User: The target is an ABM domain-containing protein: MIRTILTFTPDPAAIEEIERIYAAGDVLAYSLEQTRALASELAVDIDDPEHPEIVVTALWPDEAAYQEWLDHPRRAAAAPGLPELVGPVGAARRYEVRQRVVKAEDQSVRHDV

The starting minibinder is: SEEEKAKALLATWMIEDMADYVKRLERNGITDPKEVMEFLGLLIEYYAKNREENLEKAKKALQ

Structure prediction before any mutation:
């Protein structure tokens, strides 16, 4: 199981438009629909508003699943306008998931790794 | 020719992406025609700016 973290360090003024691009185009859902991805999130830094980070995270069953997304010929078309705000969108940093625990809707705790 | 087939595939991708993008915009409550056209403009601009790269991807996909 692989977690990917794509980090942007945009101008603070660009945050709302980046979020709007992701929300309006449902970009994270598109990624999940087109791939074997299990989950994805966009999060905005709340600690440093002067130099904010945006992270786009995803969870993949394996490295091959992420590679299929990177090799998807229409991947860049999912978020039109994004490179103008964050520069060229490269590959995310990859982490092998060694421990993962989730809480279900019934408040039970599940270990996924 | 290979070049003409790749251009046709790229045009197909653009049309499919526009249709899919409209569906994604709609399920997020973006249905006003002017607003939809503004977002489609971003997608059209993407394809215009990245034509050579996307043409190469289309050529690879035909192999």
């Amino acid at each position: 199981m692989i977690r990917t973290i794509l980090t942007f360090t945009p101008d603070p003024a660009a945050i709302e438009e980046i979020e709007r691009i992701y929300a309006a185009g449902d970009v994270l859902a598109y990624s999940l629909e087109q791939t074997r991805a299990l989950a994805s999130e966009l999060a905005v830094d709340i600690d440093d508003p002067e130099h904010p980070e945006i992270v786009v995270t995803a969870l993949w069953p394996d490295e091959a699943a992420y590679q299929e997304w990177l090799d998807h010929p229409r991947r860049a078309a999912a978020a039109p306008g994004l490179p103008e705000l964050v520069g060229p969108v490269g590959a995310a940093r990859r982490y092998e998931v060694r421990q993962r625990v989730v809480k279900a809707e019934d408040q039970s705790v599940r270990h996924d790794v | 020719s290979e070049e003409e087939k790749a251009k046709a595939l790229l045009a197909t991708w653009m049309i499919e992406d526009m249709a899919d993008y409209v569906k994604r915009l709609e399920r997020n409550g973006i249905t006003d025609p002017k607003e939809v056209m503004e977002f489609l403009g971003l997608l059209i601009e993407y394809y215009a700016k990245n034509r050579e790269e996307n043409l190469e991807k289309a050529k690879k996909a035909l192999q």

Advisor: All structures and binding outcomes here are computed predictions, with no experiment behind them.

User: Binder Arg27 forms salt bridges with target Asp26 and Glu33, and Leu42 touches target Pro80. Is binding up, down or flat after R27N+L42V?

Advisor: Down, by prediction. Val42 still touches Pro80, but Asn27 has no lasting contact. Losing a positive charge beside those acids probably hurts, although binder Arg24 picks up Glu33.

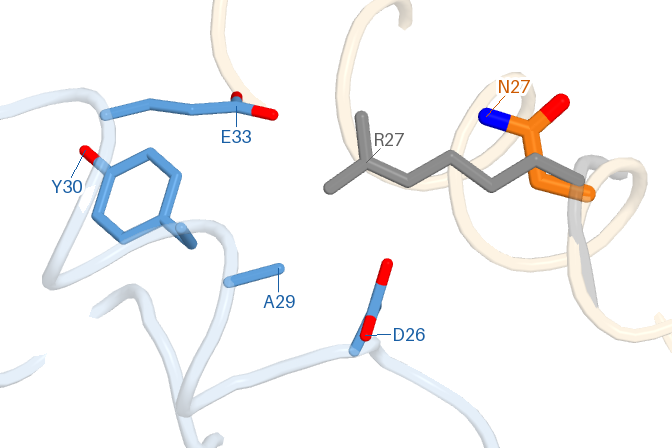
R27N beside target Asp26 and Glu33, with the old side chain gray, the new one orange and target residues blue. In every panel, a dashed line is a polar contact in that particular model; the text counts only contacts that most of the models share.

User: Leu43 contacts target Ala77 and Pro80, and Tyr46 target Ala76 and Ala77. Does L43F+Y46N reduce affinity?

Advisor: Yes, it reduces predicted affinity. Both new residues touch only Pro80, and binder Tyr47 also leaves Ala77, suggesting that the alanine patch needs nonpolar cover.

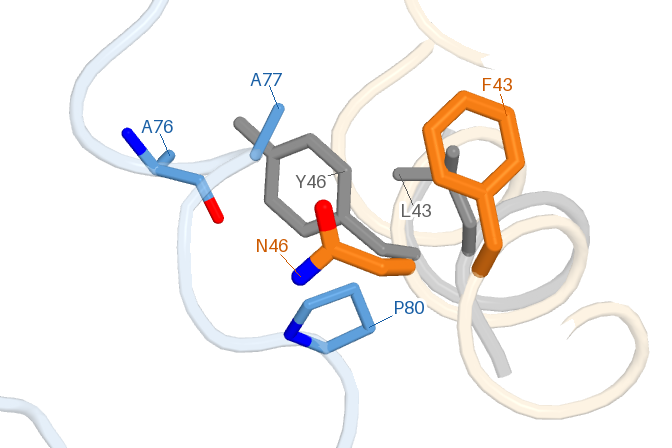
L43F+Y46N near target Ala76, Ala77 and Pro80.

User: Asn28 hydrogen-bonds to target Asp26, Phe39 lies against target Arg20 and Ala24, and Lys57 meets target Pro73. How would you describe the impact of N28R+F39R+K57L?

Advisor: Most likely positive, as modelled, so this becomes the working design. Arg28 touches Asp26 and hydrogen-bonds to target Ala23's backbone, Arg39 pairs with target Glu17 despite the nearby Arg20, and Leu57 keeps Pro73. The new polar contacts may help, but no mutation can be credited alone.

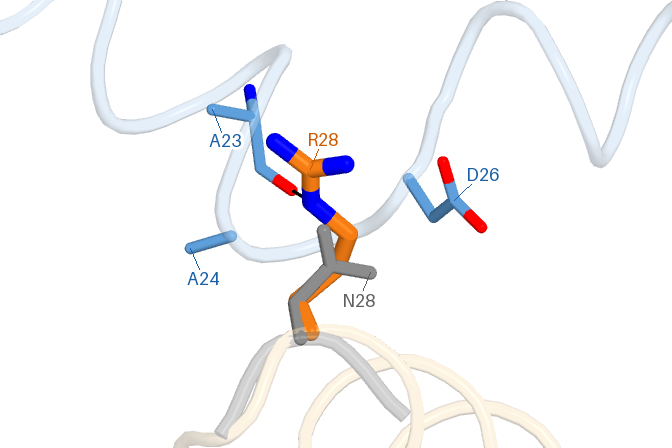
N28R beside target Ala23, Ala24 and Asp26.

User: Arg28 contacts target Ala23 and Asp26, while Leu42 and Leu57 touch target Pro80 and Pro73, respectively. Is it true that R28E+L42I+L57M binds more poorly than the working design?

Advisor: Yes, far more poorly in the prediction, which yields no reliable binding pose. Repulsion between Glu28 and target Asp26 is a plausible cause.

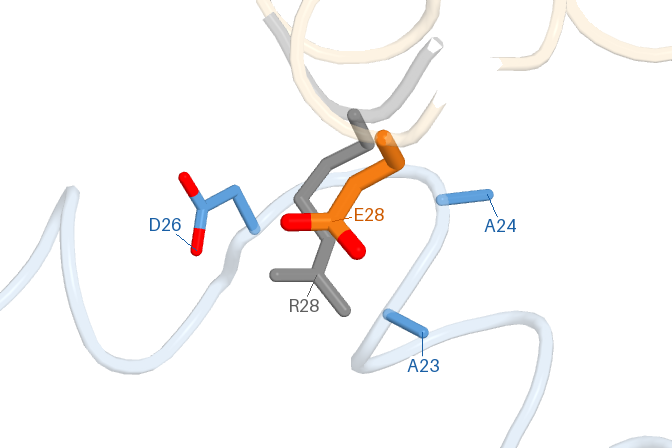
R28E beside target Ala23, Ala24 and Asp26.

User: Arg27 pairs with target Asp26 and Glu33, and Tyr46 covers target Ala76 and Ala77. What's the verdict on R27Y+Y46V?

Advisor: Unfavorable: much weaker predicted binding. The binder cannot be placed with confidence, perhaps because it loses salt bridges and aromatic cover together.

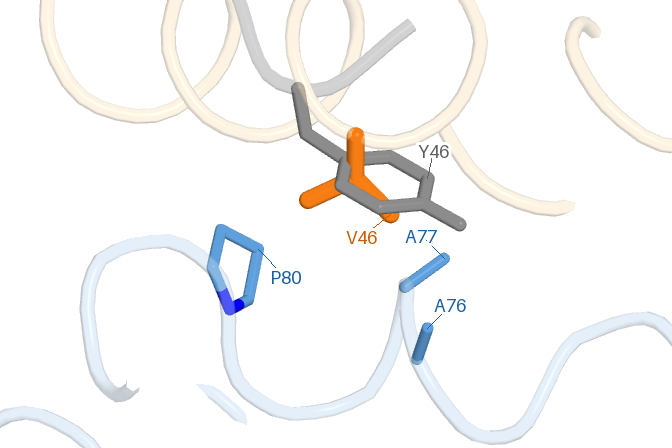
Y46V near target Ala76, Ala77 and Pro80.

User: Arg24 hydrogen-bonds to the target backbone at Gly25 and Ala78, Glu35 pairs with target Arg20, and Leu42 touches target Pro80. Up, down or flat after R24S+E35W+L42N?

Advisor: Far down, as computed, and the pose is uncertain. Serine is probably too short to replace arginine's bonds, while the other mutations remove a charge and a nonpolar side chain.

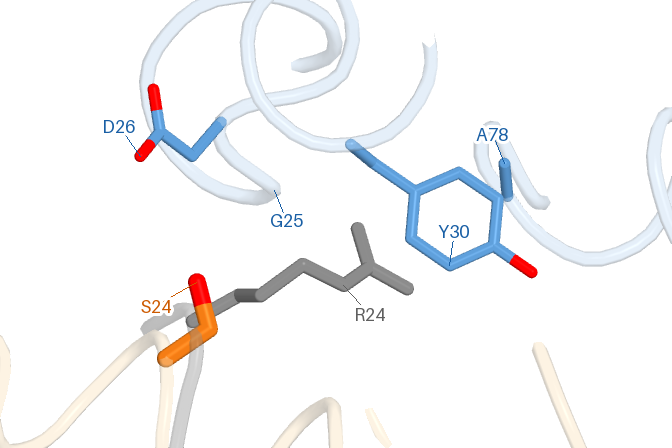
R24S overlaid on the working design's pose, near target Gly25, Tyr30 and Ala78.

User: Leu25 rests on target Ala24, and Glu45 has no regular target partner. Does L25I+E45N reduce affinity?

Advisor: No, it raises predicted affinity, and both mutations carry forward. Ile25 only grazes Ala24 and Asn45 makes no steady contact, so their own contacts don't explain it. The benefit may be indirect: binder Arg28 gains a salt bridge to target Asp26, and binder Arg39 reaches Ala24.

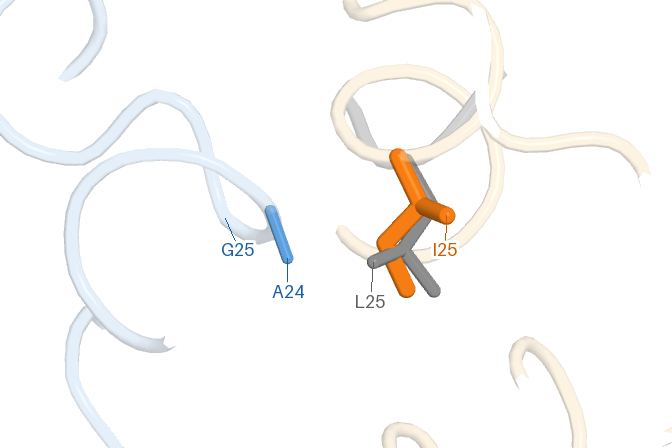
L25I beside target Ala24 and Gly25.

User: Arg24 contacts target Gly25 and Tyr30, Arg27 pairs with target Asp26 and Glu33, and Arg39 with target Glu17. What impact does R24K+R27F+R39S have?

Advisor: Strongly negative, most likely, with no dependable pose predicted. Removing these arginines probably spoils the charge match with the target's acids.

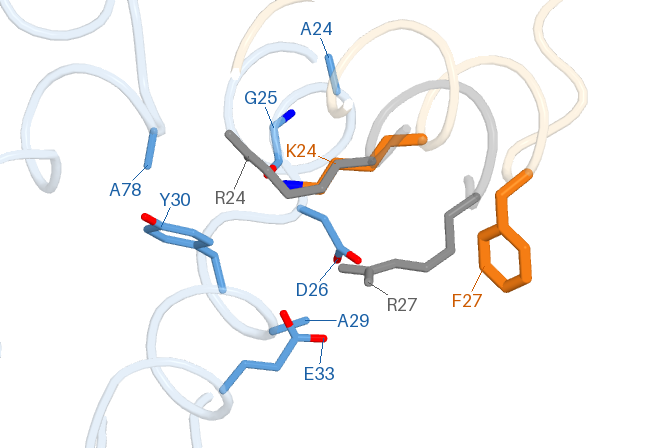
R24K+R27F near target Gly25, Asp26, Tyr30 and Glu33.

User: Arg24 and Arg39 have those same contacts, and Tyr46 covers target Ala76 and Ala77. Does R24K+R39G+Y46W bind more poorly than the working design?

Advisor: Yes, it is expected to bind far more poorly, and no clear pose emerges. Lysine keeps the charge but lacks arginine's broad hydrogen-bonding group, and glycine may loosen the binder's second helix. Neither effect is isolated.

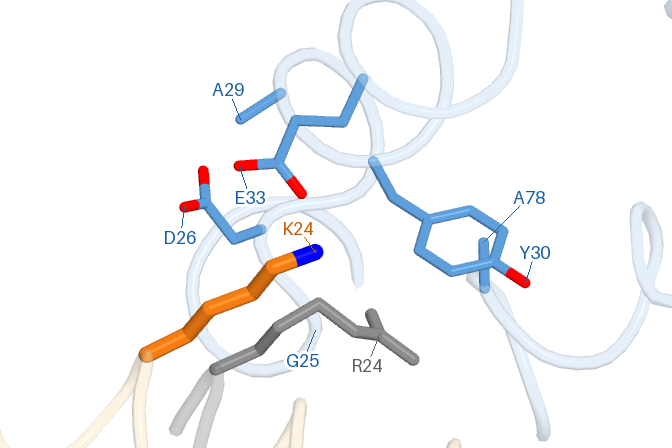
R24K near target Gly25, Tyr30 and Ala78.

User: Glu16 pairs with target Arg74, Arg28 with target Asp26, and Tyr46 lies on target Ala76 and Ala77. What's the verdict on E16D+R28M+Y46W?

Advisor: Unfavorable: much weaker modelled binding. Asp16 loses Arg74, apparently for lack of reach, and Met28 touches Asp26 without a salt bridge. Trp46 keeps the alanines, but binder Tyr47 and Leu57 lose their contacts.

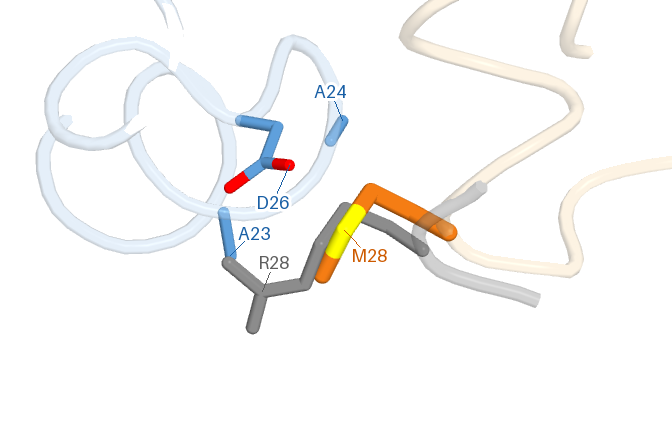
R28M beside target Ala23, Ala24 and Asp26.

User: Ile25 grazes target Ala24, Arg39 contacts target Glu17, Arg20 and Ala24, and Leu57 meets target Pro73. Up, down or flat after I25M+R39F+L57K?

Advisor: Flat, by prediction, so the working design stays. Met25 lies against Ala24 with a hydrogen bond between their backbones, Phe39 covers target Arg20, Ile21 and Ala24, and Lys57 keeps Pro73. Added packing may offset the lost Glu17 salt bridge.

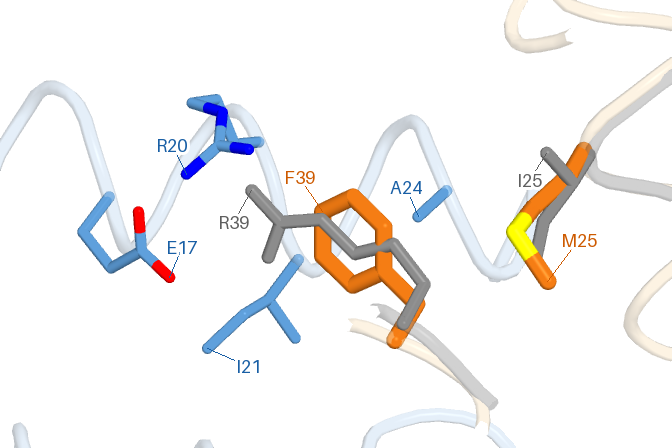
I25M+R39F near target Glu17, Arg20, Ile21 and Ala24.

User: Arg28 touches target Ala23 and pairs with target Asp26, and Leu42 meets target Pro80. Does R28M+L42F reduce affinity?

Advisor: Yes, computed affinity falls. Met28 keeps both neighbors but loses the salt bridge, and Phe42 adds target Gly81. That extra contact seems not to repay the lost charge.

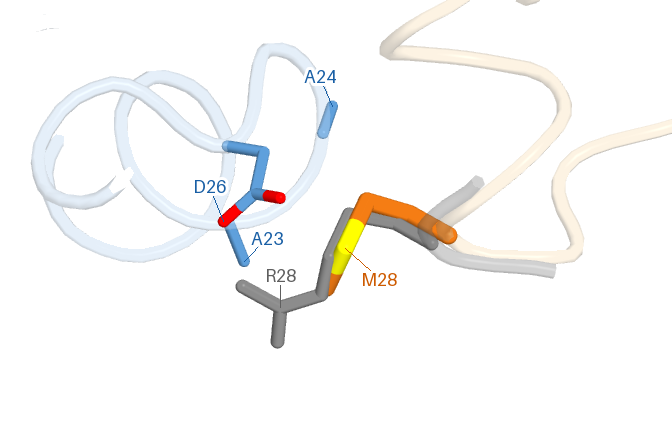
R28M near target Ala23, Ala24 and Asp26.

User: Ala19 has no lasting target contact, and Ile25 grazes target Ala24. How would you describe the impact of A19P+I25M?

Advisor: Positive, most likely, according to the prediction, and both join the working design. Met25 packs against Ala24 with the backbone hydrogen bond, binder Tyr21 also reaches Ala24, and binder Asp20 pairs with target Arg74. Pro19 has no steady partner. Proline usually strains a helix but might adjust this one usefully; its share cannot be separated from methionine's.

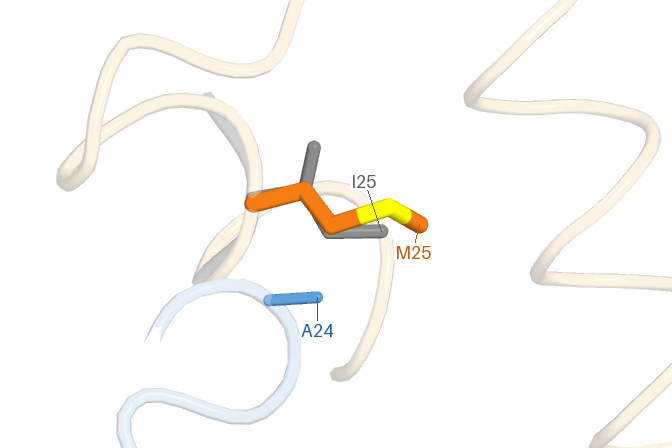
I25M beside target Ala24.

User: Arg27 bridges target Asp26 and Glu33, and Tyr47 touches target Ala77. Is it true that R27H+Y47K binds more poorly than the working design?

Advisor: Yes, predicted binding is far weaker, without a trustworthy pose. Mostly neutral histidine probably cannot sustain the salt bridges, and lysine brings charge to a nonpolar patch.

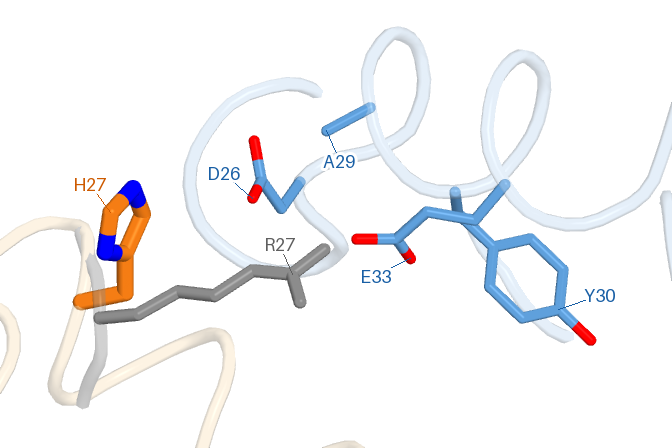
R27H overlaid on the working design's pose, near target Asp26 and Glu33.

User: Trp13 lies against target Pro73 and Arg74, and Leu43 against target Ala77 and Pro80. What's the verdict on W13Y+L43V?

Advisor: Unfavorable: weaker expected binding. Tyr13 keeps both partners, but Val43 loses Ala77. The smaller side chains probably cover this surface less fully.

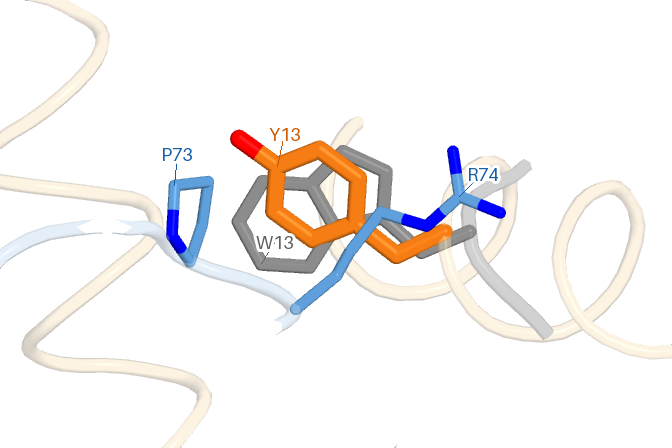
W13Y beside target Pro73 and Arg74.

User: Met25 contacts target Ala24, and Leu43 spans target Ala77 and Pro80. Up, down or flat after M25S+L43A?

Advisor: Down, as modelled. Ser25 adds a hydrogen bond to Ala24's backbone, but Ala43 only brushes Pro80, and binder Asp20 loses target Arg74. Those losses seem to outweigh the new bond.

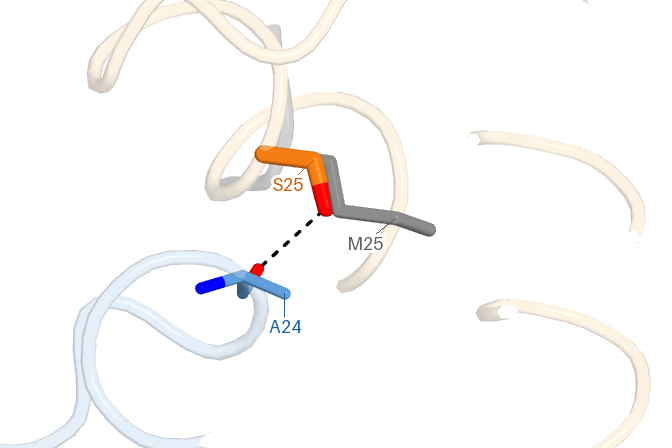
M25S beside target Ala24.

User: Tyr21 touches target Ala24, Gly25 and Pro80, and Ile30, in the binder's loop, touches target Arg20, Ala23 and Ala24. Does Y21P+I30T reduce affinity?

Advisor: Yes, predicted affinity drops sharply, leaving the pose unresolved. Pro21 removes an aromatic ring and may disrupt a helix already carrying Pro19, while threonine offers less nonpolar surface.

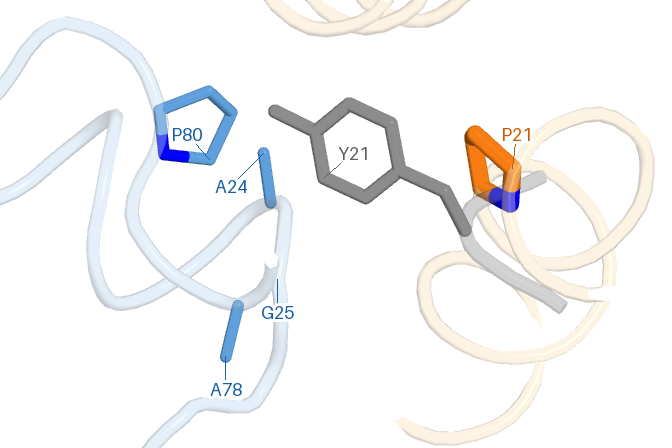
Y21P near target Ala24, Gly25 and Pro80.

User: Which design is best overall?

Advisor: The one carrying A19P+L25M+N28R+F39R+E45N+K57L, predicted to bind far better than the start, with a confidently modelled interface: SEEEKAKALLATWMIEDMPDYVKRMERRGITDPKEVMERLGLLINYYAKNREENLELAKKALQ

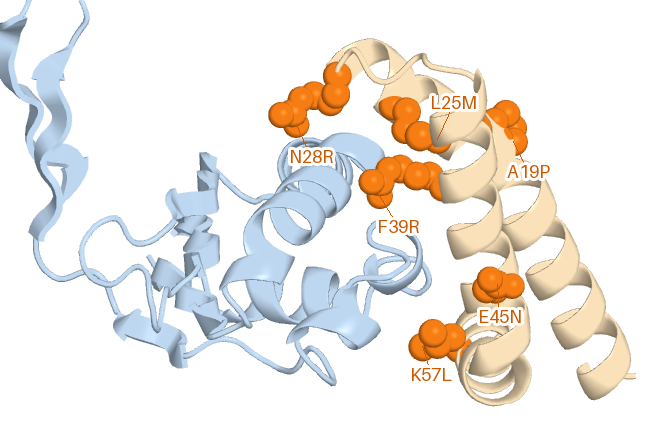
The final complex, with the target pale blue, the binder pale orange and side chains that differ from the start as orange spheres.

User: What does this target want from a binder?

Advisor: The predictions favor long, charged side chains matched to the target's charges. On the binder's first helix, that means Arg27 and Arg28 at target Asp26, with Arg27 also reaching target Glu33, and Arg24 bonding to target Gly25's backbone. Binder Glu16, Asp17 and Asp20 surround target Arg74.

They also favor substantial nonpolar cover: Trp13 on target Pro73, Tyr21 and Met25 on target Ala24, and Leu42, Leu43, Tyr46 and Tyr47 from the second helix across target Ala76, Ala77 and Pro80. Binder position 39 appears to accept arginine or phenylalanine.

Avoid replacing the binder's arginines at 24, 27 and 28, shortening Glu16, resizing the packing residues at 42, 43 and 46, or putting proline at 21. Because every variant combines mutations, each of these preferences remains an inference.